# Mutating an antibody Fv against a (2Fe-2S) ferredoxin domain

The surface covered by the starting Fv centres on a helix near the target's C-terminus, which presents a serine and a glutamate, and extends to the end of another helix and nearby loops. The target is a (2Fe-2S) ferredoxin domain-containing protein from Alphaproteobacteria.

Target sequence: MSEKPIKRVKADWAEVVLVCRKCSKKLKGGFGENGDQKLAKALRRALGAKGAGRKAASGVIEVDCLDVCPKGAVVAVRASAPGDWAVVPRGATISAVIESLGLAER

Starting Fv: VH: EVQLVQSGAEVKKPGESLKISCKGSGYTLKIPVDGWVRQMPGKGLEWMGIIYPYDSYIRYSPSFQGQVTISADKSISTAYLQWSSLKASDTAMYYCARREITLTRKEYGYYWGQGTLVTVSS VL: QSVLTQPPSVSGAPGQRVTISCTGSSSFSGDGFNAHWYQQLPGTAPKLLIYGNNNRPSGVPDRFSGSKSGTSASLAITGLQSEDEADYYCQSEDSSLLLPVFGGGTKLTVL

Predicted structure:
């Protein structure tokens, strides 16, 4: 039986936002200046996480269905407050989403 | 280091319009939150409203909704506070404050401008 | 609606300890309560003194400290000095409305 150690990789993420993938697919965009961006993409752009990978200050991750399945909206969760889920309607201003998730206050 | 520089003191008459500014120096975060605070002579601090310059999302304090206009030009890192018709009761010191959205637990970015004294008298 | 209540004034002798309370109305949530403290010296802009209940920015002496219990925050100043004579404001956000709120301010007099 071989022993394989669990290695570590460092990342700069101080916060993680989870976004329902299924909600995002059903909405086919709905966010951003032209209403054509998925929520996760619009959030990454606003938070400076686009293209930065593990060197970003935050991660925005799409996840499997969170068992809410709202119509015309996307479920999002700030990982540091995992019991407090936001239902983000199509067309919400990204700054309003950031404020609602409590990211502006921390 | 974030520095907020406000426009200079104003002496105005009732009924005149006014737009004062608050310019930041430096781009440490992508989503600053700019706020305006009034301090009437001898009184405390009153939050007037905030703006997210990224997409111009604005929140007004109920007491100031409809009384002033907050705006921003993110291309020059500047927030504005505007009156269409000044009243003598608008005489006060006006501060801008910038809070940067932090995704860490090491938040310490809440910066103030030097203040703009607005005097409205006949 | 959301109100932060501070005593109008406090006083202490040089070298003594004083505390300034900041009590939130029922619209605040204890779990998410974050109090910030500002010092305003006469004739100057406010300056951040304490953030996130108990964190000191660089350059603030360690004789200033903050704490919270539920929706009540406290600023403590030990070793009072004459230059500590100022107005002190707490500030937090209403967790249900996400609106910033200032306390009414406390005038500290050093006797």
């Amino acid at each position: 039986m071989s022993e394989k150690p669990i290695k570590r990789v460092k990342a700069d993420w101080a916060e993680v936002v989870l976004v329902c993938r299924k909600c995002s697919k059903k909405l086919k965009g709905g966010f951003g200046e032209n209403g054509d961006q998925k929520l996760a993409k619009a959030l990454r752009r606003a938070l400076g996480a686009k293209g930065a990978g593990r060197k970003a200050a935050s991660g925005v991750i799409e996840v499997d269905c969170l068992d809410v399945c709202p119509k015309g909206a996307v479920v999002a969760v700030r990982a540091s407050a995992p019991g407090d889920w936001a239902v983000v309607p199509r067309g919400a201003t990204i700054s309003a989403v950031i404020e609602s998730l409590g990211l502006a206050e921390r | 280091e974030v520095q907020l520089v406000q426009s200079g003191a104003e002496v105005k008459k009732p009924g005149e319009s006014l737009k004062i500014s608050c310019k930041g120096s430096g781009y440490t975060l992508k989503i600053p939150v700019d706020g305006w605070v009034r301090q009437m002579p001898g009184k405390g601090l009153e939050w007037m409203g905030i703006i997210y310059p990224y997409d111009s999302y604005i929140r007004y304090s109920p007491s100031f909704q409809g009384q002033v206009t907050i705006s921003a030009d993110k291309s020059i890192s500047t927030a504005y506070l505007q009156w269409s018709s000044l009243k003598a009761s608008d005489t006060a010191m006006y501060y801008c404050a910038r809070r940067e959205i932090t995704l860490t637990r090491k938040e310490y970015g809440y910066y103030w401008g030097q203040g703009t004294l607005v005097t409205v008298s006949s | 609606q959301s109100v932060l209540t501070q005593p109008p004034s406090v006083s202490g002798a040089p070298g003594q300890r004083v505390t300034i309370s900041c009590t939130g109305s029922s619209s605040f949530s204890g779990d998410g309560f974050n109090a910030h403290w500002y010092q305003q010296l006469p004739g100057t802009a406010p300056k951040l003194l304490i953030y996130g209940n108990n964190n000191r920015p660089s350059g603030v002496p360690d004789r200033f400290s903050g704490s919270k219990s539920g929706t009540s925050a406290s600023l403590a100043i030990t070793g009072l000095q004459s230059e500590d004579e100022a107005d002190y404001y707490c500030q937090s956000e209403d967790s249900s409305l996400l609106l910033p709120v200032f306390g009414g301010g406390t005038k500290l007099t050093v006797l």

All structures and outcomes here are computed predictions, with no experimental test behind them. Numbering is sequential along each chain. Binder residues carry a VH or VL label, and unlabelled residues belong to the target. Each variant is built on and compared with the template, the best design so far.

## VH Y to N at position 54 and R to Y at position 99

This variant is far inferior by the score. In the template, VH Y54 rests against A46 and VH R99 grazes A104. The variant has no reliable placement on the target, so neither mutation can be singled out.

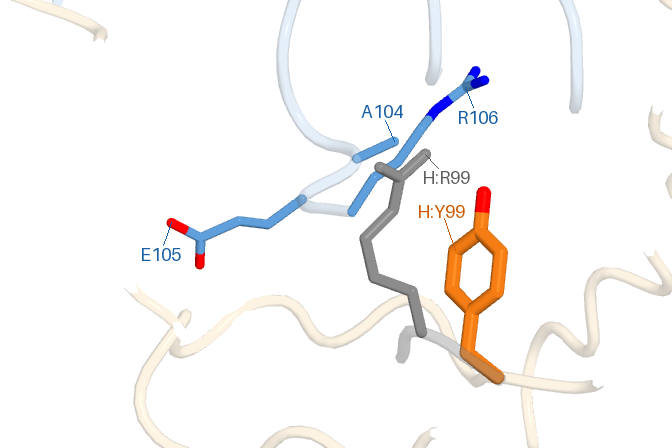
VH R to Y at position 99, with the old side chain gray, the new one orange, and target A104, E105 and R106 blue. Throughout, dashed lines are the polar contacts of just the one model drawn; the text counts only contacts that most of the models share.

## VL P to R at position 100

Arginine here leaves the score about level. Unlike the proline, it reaches the target, forming a salt bridge with E99. However, the pose shifts, and E99 loses its salt bridge to VH R59 and its hydrogen bond to VH Y57. The exchange may simply cancel out, and the template stays.

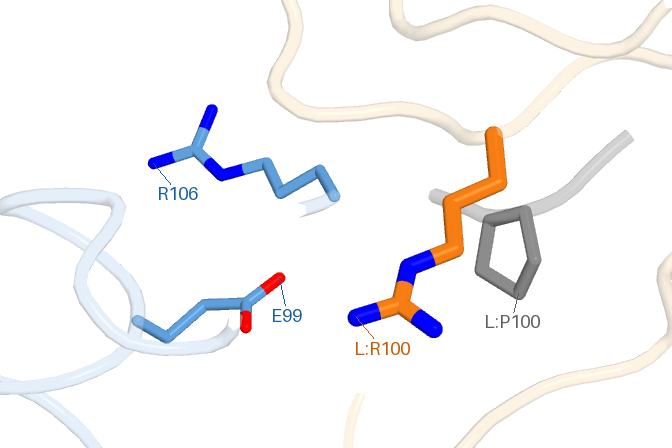
VL P to R at position 100, with target E99 and R106.

## VH I to M at position 31 and R to K at position 105; VL G to L at position 32

The combination is superior by the score and becomes the template. VH M31 lies against S95, whereas the isoleucine touched A46 and L47, and VH Y57 gains packing against E99. The other two positions make no lasting contact before or after. The flexible methionine is a plausible contributor, though it is not tested alone.

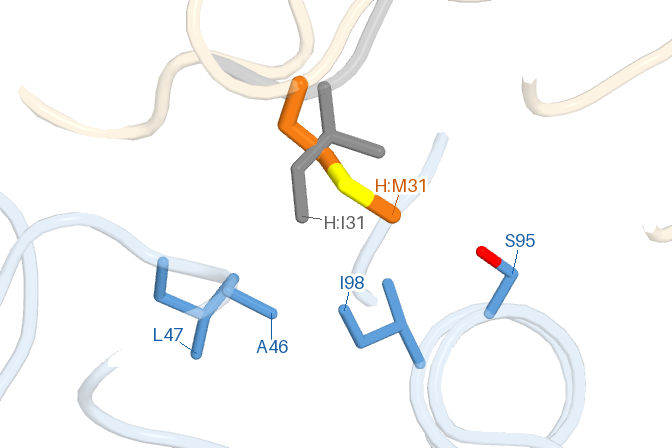
VH I to M at position 31, with target A46, L47, S95 and I98.

## VH L to G at position 29

Glycine is far inferior by the score, leaving no dependable pose. VH L29 has no stable target contact, so contacts do not explain this. The leucine may support the shape of CDR-H1, which glycine would loosen.

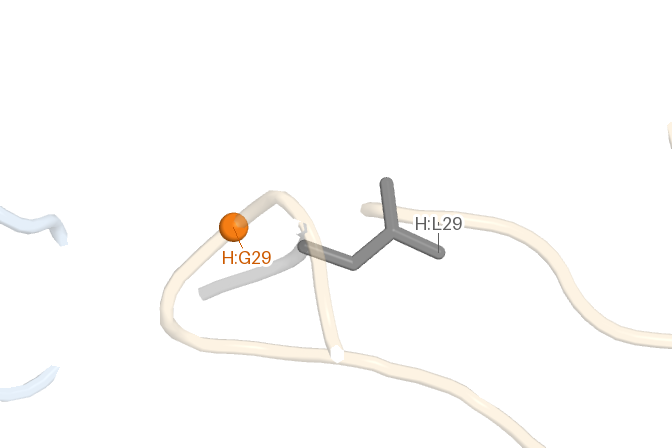
VH L to G at position 29, with no target residue near enough to draw.

## VH Y to G at position 52, L to V at position 103 and T to M at position 104

By the score, this variant is far inferior, and its placement is uncertain. In the template, VH Y52 touches S95 and A104 and hydrogen-bonds to E99. VH L103 meets E15, A57 and S58, and VH T104 meets A57. Removing the tyrosine ring looks costly, but the effects are not separated.

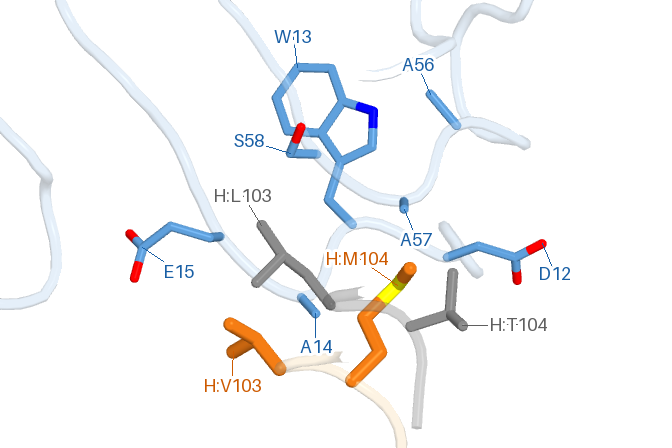
VH L to V at position 103 and T to M at position 104, overlaid on the template pose near target E15, A57 and S58.

## VH D to N at position 55

Asparagine alone makes the design far inferior by the score. VH D55 sits against T93 and S95, hydrogen-bonding to S95 and to the backbone of I94 and S95. A carboxylate suits the exposed NH groups at the start of a helix. The neutral amide probably caps it less well, and no reliable pose remains.

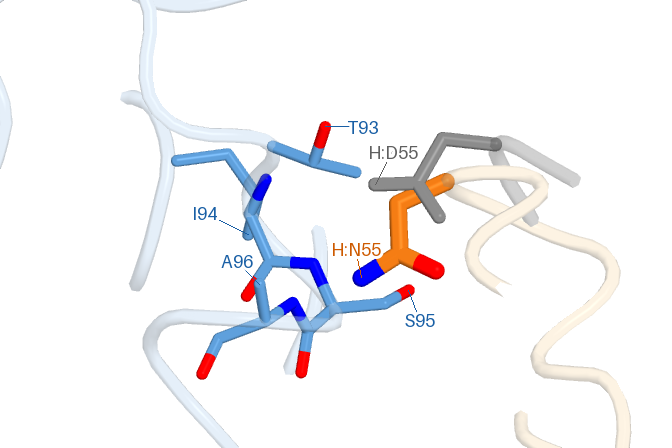
VH D to N at position 55, overlaid on the template pose beside target T93 to A96.

## VH K to Q at position 30 and Y to K at position 57; VL L to Y at position 98

This set is far inferior by the score and cannot be placed confidently. VH Y57 covers T93, S95, A96 and E99 in the template, while VL L98 touches E99 and R106, and VH K30 only brushes A46 and G48. Lysine could complement E99 in charge but lacks the ring's flat surface, which may be part of the cost.

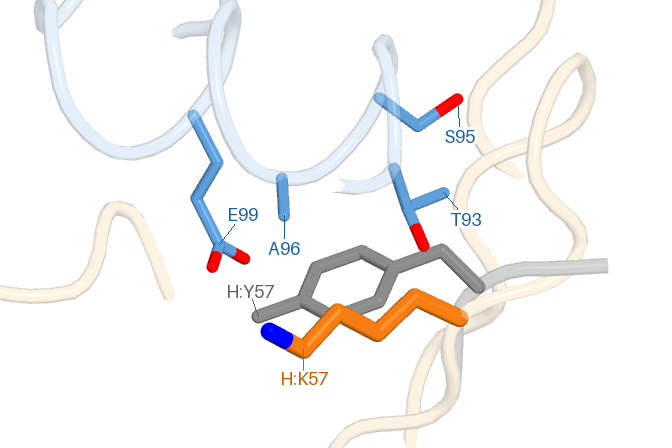
VH Y to K at position 57, overlaid on the template pose with target T93, S95, A96 and E99.

## VH R to Y at position 59 and L to V at position 103; VL P to W at position 100

The result is far inferior by the score, with no trustworthy pose. The mutations remove the charge that pairs VH R59 with E99, shorten VH L103 beside E15, A57 and S58, and add bulk where VL P100 made no steady contact. Any of these could contribute.

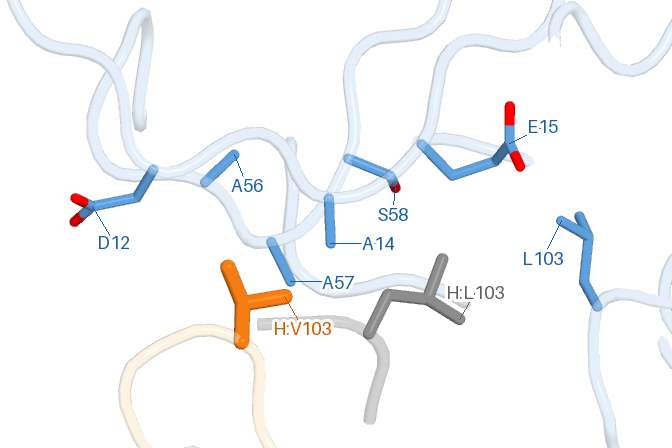
VH L to V at position 103, overlaid on the template pose near target E15, A57 and S58.

## VL P to R at position 100, on the current template

This time the arginine is superior by the score and is carried forward. VL R100 forms salt bridges with both E99 and E105. The pose shifts, again costing the VH R59 salt bridge and VH Y57 hydrogen bond, while VH Y52 reaches I98, VH T102 reaches L47 and VL D31 reaches A81. The second acidic partner may explain why a previously neutral mutation now helps.

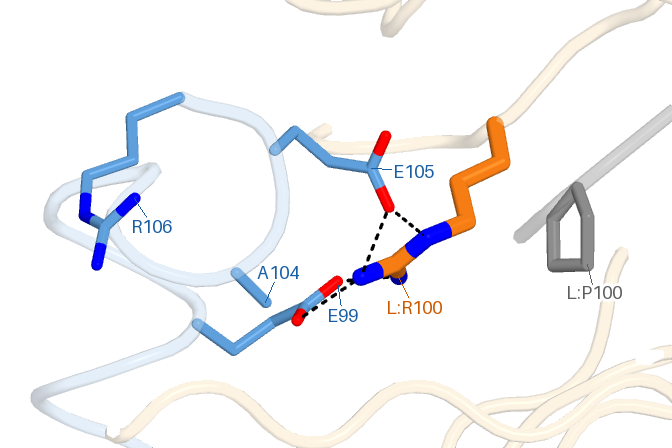
VL P to R at position 100, with target E99 and E105.

## VH T to Y at position 102; VL G to T at position 52

The pair is inferior by the score. VH Y102 keeps the L47 contact and adds a hydrogen bond to the G48 backbone. VL T52 bonds to the backbone of R106, a residue the glycine only skimmed. Meanwhile CDR-L1 loses its contacts with A81 and D84, which may outweigh these local gains.

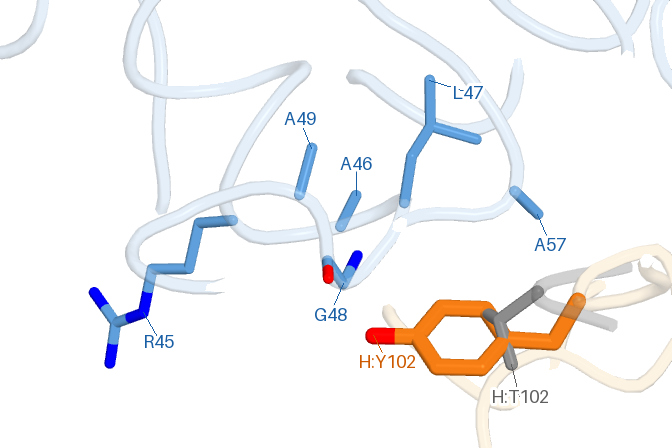
VH T to Y at position 102, with target L47 and G48.

## VH Y to V at position 54, Y to L at position 57 and T to M at position 104

Together these are far inferior by the score, and the pose is unresolved. Aliphatic side chains replace the rings that lay against A46, S95, A96 and E99, and methionine replaces a threonine touching D12 and A57. Lost aromatic packing is a plausible cause, but is not isolated.

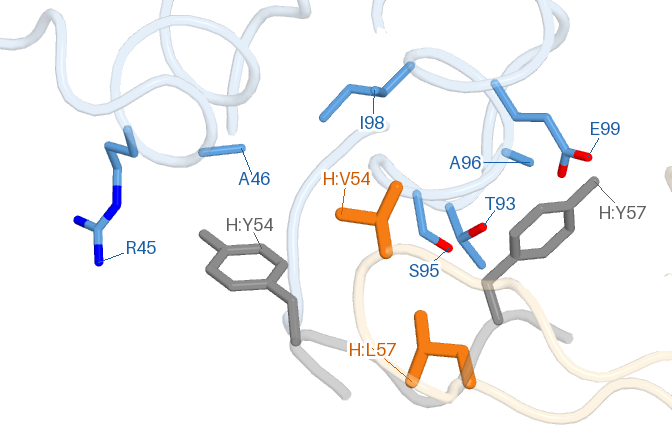
VH Y to V at position 54 and Y to L at position 57, with target A46, S95, A96 and E99.

## VL Q to R at position 91 and E to F at position 93

Superior by the score, this variant becomes the template. VL R91 turns a hydrogen bond with E105 into a salt bridge. VL F93 removes a negative charge close to E99 and packs against E99, G102 and E105. Both changes suit this acidic patch, though their shares of the gain are unknown.

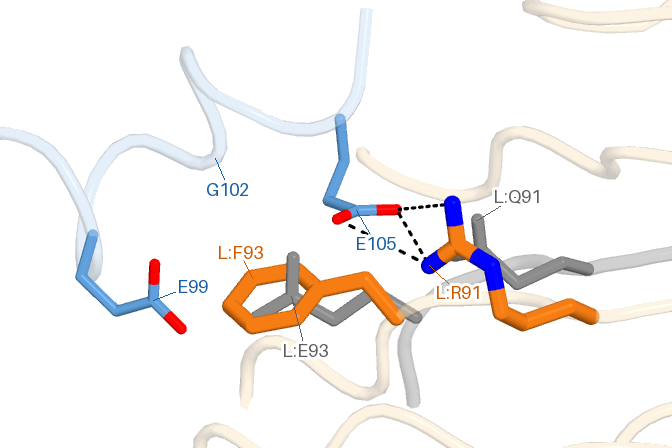
VL Q to R at position 91 and E to F at position 93, with target E99, G102 and E105.

## VH L to V at position 103; VL N to Q at position 34

The score is essentially unchanged, and the template stays. VH L103 pairs its backbone with A14 and E15 and nestles among E15, L47, G59 and target L103, whereas valine only grazes A57 and R106. VL Q34 trades a hydrogen bond to the E105 backbone for packing against E105 and R106. The contacts do not explain why the losses cost so little.

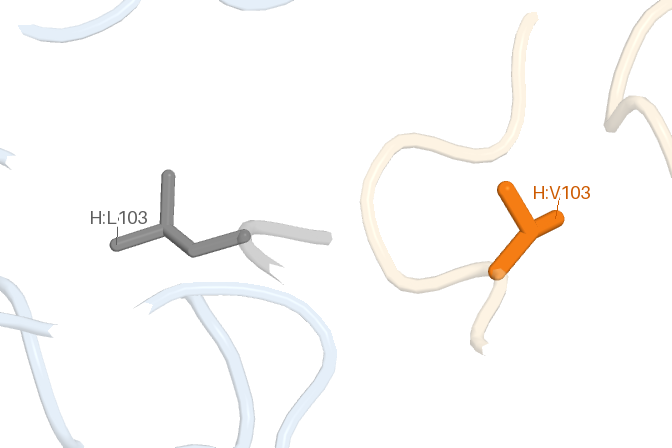
VH L to V at position 103, with the template overlaid on the new pose and no target residue near enough to draw.

## VH Y to A at position 57

Alanine is far inferior by the score. The tyrosine spans S95, A96 and E99, while the methyl group scarcely reaches S95. VH Y52 also loses I98, and VH D55 loses its bond to the I94 backbone, suggesting that the ring helps seat its CDR-H2 neighbours.

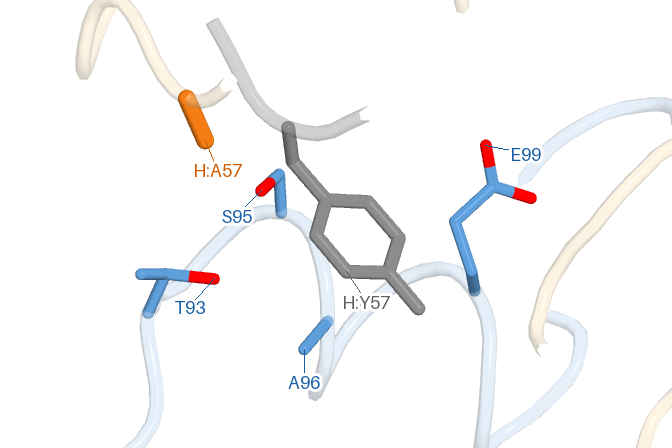
VH Y to A at position 57, with target T93, S95, A96 and E99.

## VH R to K at position 99; VL L to F at position 32

This variant roughly ties with the template and is not kept. VH K99 touches A104 without the arginine's hydrogen bond to its backbone. VL F32 retains R78, A81 and D84 and adds L101 and G102. The changes may offset each other, or both may matter little.

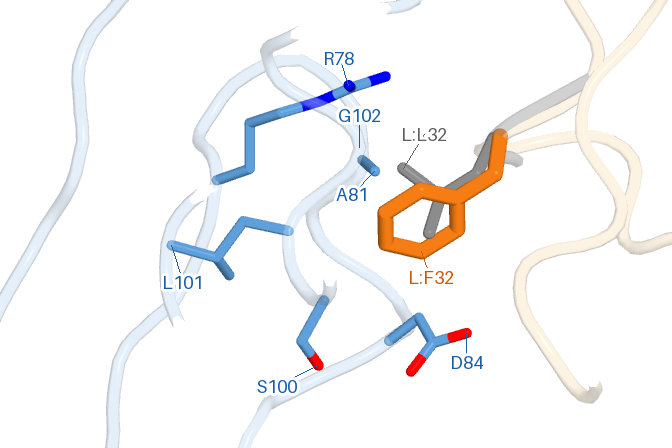
VL L to F at position 32, with target R78, A81, D84, L101 and G102.

## VH Y to V at position 57

With valine, the design is far inferior by the score. It touches T93 instead of S95, A96 and E99, and VH Y52 again loses I98. A short hydrophobic side chain apparently cannot replace the ring's reach along the helix.

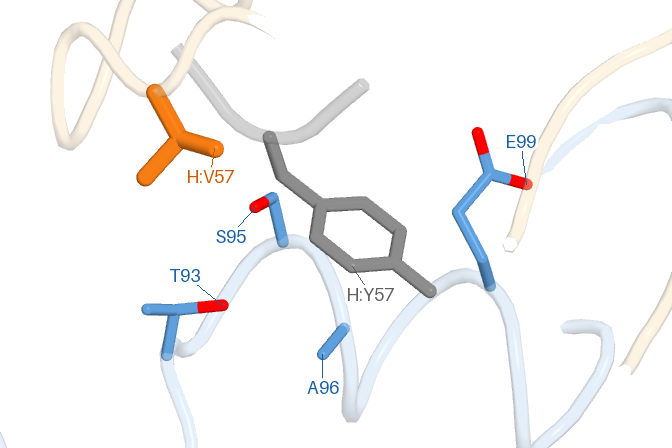
VH Y to V at position 57, with target T93, S95, A96 and E99.

## VH T to S at position 104 and Y to N at position 108; VL A to V at position 35

These mutations make little difference to the score and are dropped. VH S104 only brushes D12, against which the threonine packed. VH position 108 stays at the fringe of R106, and VL position 35 has no steady contact either way, consistent with peripheral roles.

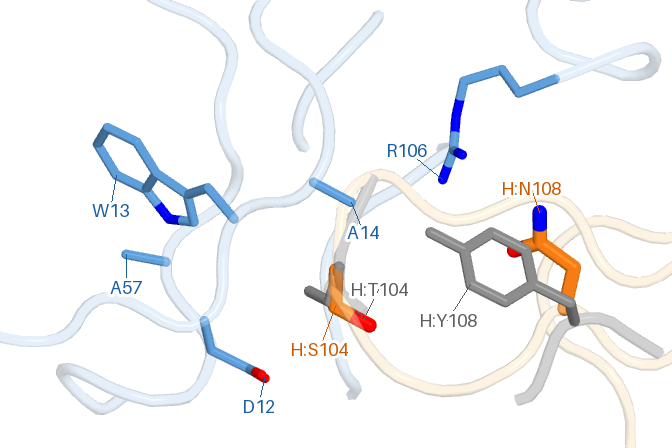
VH T to S at position 104 and Y to N at position 108, with target D12, W13, A14 and R106.

## VH K to R at position 105

Restoring arginine gives a comparable score, so lysine stays. Both residues touch D12 and A14 and pair backbone to backbone with D12. Arginine gives up W13 and bonds to the A11 backbone. The shared main-chain interaction may explain the tolerance.

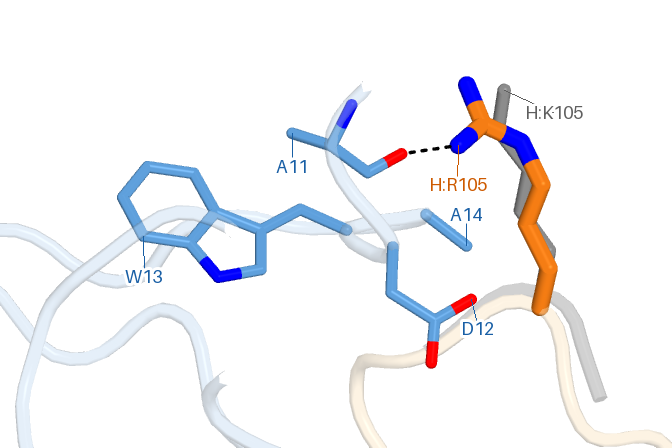
VH K to R at position 105, with target A11 to A14.

## The final design

The best design is the template established by the mutations at VL positions 91 and 93. It is far superior to the start by the score, with a confidently predicted interface. Its new residues are VH M31, VH K105, VL L32, VL R91, VL F93 and VL R100.

Final Fv: VH: EVQLVQSGAEVKKPGESLKISCKGSGYTLKMPVDGWVRQMPGKGLEWMGIIYPYDSYIRYSPSFQGQVTISADKSISTAYLQWSSLKASDTAMYYCARREITLTKKEYGYYWGQGTLVTVSS VL: QSVLTQPPSVSGAPGQRVTISCTGSSSFSGDLFNAHWYQQLPGTAPKLLIYGNNNRPSGVPDRFSGSKSGTSASLAITGLQSEDEADYYCRSFDSSLLLRVFGGGTKLTVL

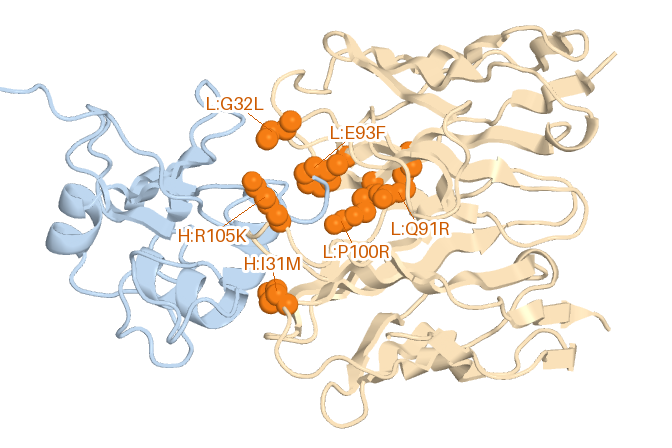
The final complex, with the target pale blue, the binder pale orange and side chains that differ from the start as orange spheres.

## What this target wants from a binder

The predictions favor a CDR-H2 fitted to the helix beginning at I94: aspartate at VH 55 to cap it, tyrosine at VH 57 to lie along it, and probably tyrosine at VH 52 against I98 and E99. In the final model, methionine at VH 31 spans this helix and A46 and L47.

Around E99 and E105, they favor a positive and aromatic CDR-L3, with arginines at VL 91 and 100 and phenylalanine at VL 93. CDR-H3 meets D12, A14 and E15 partly through its backbone and, in the final template, tolerates conservative changes.

The predictions argue against neutralizing VH D55, shrinking VH Y57, placing glycine at VH 29 and, probably, leaving an acidic side chain beside E99. Added contacts alone do not ensure better predicted binding, especially when others are lost in exchange.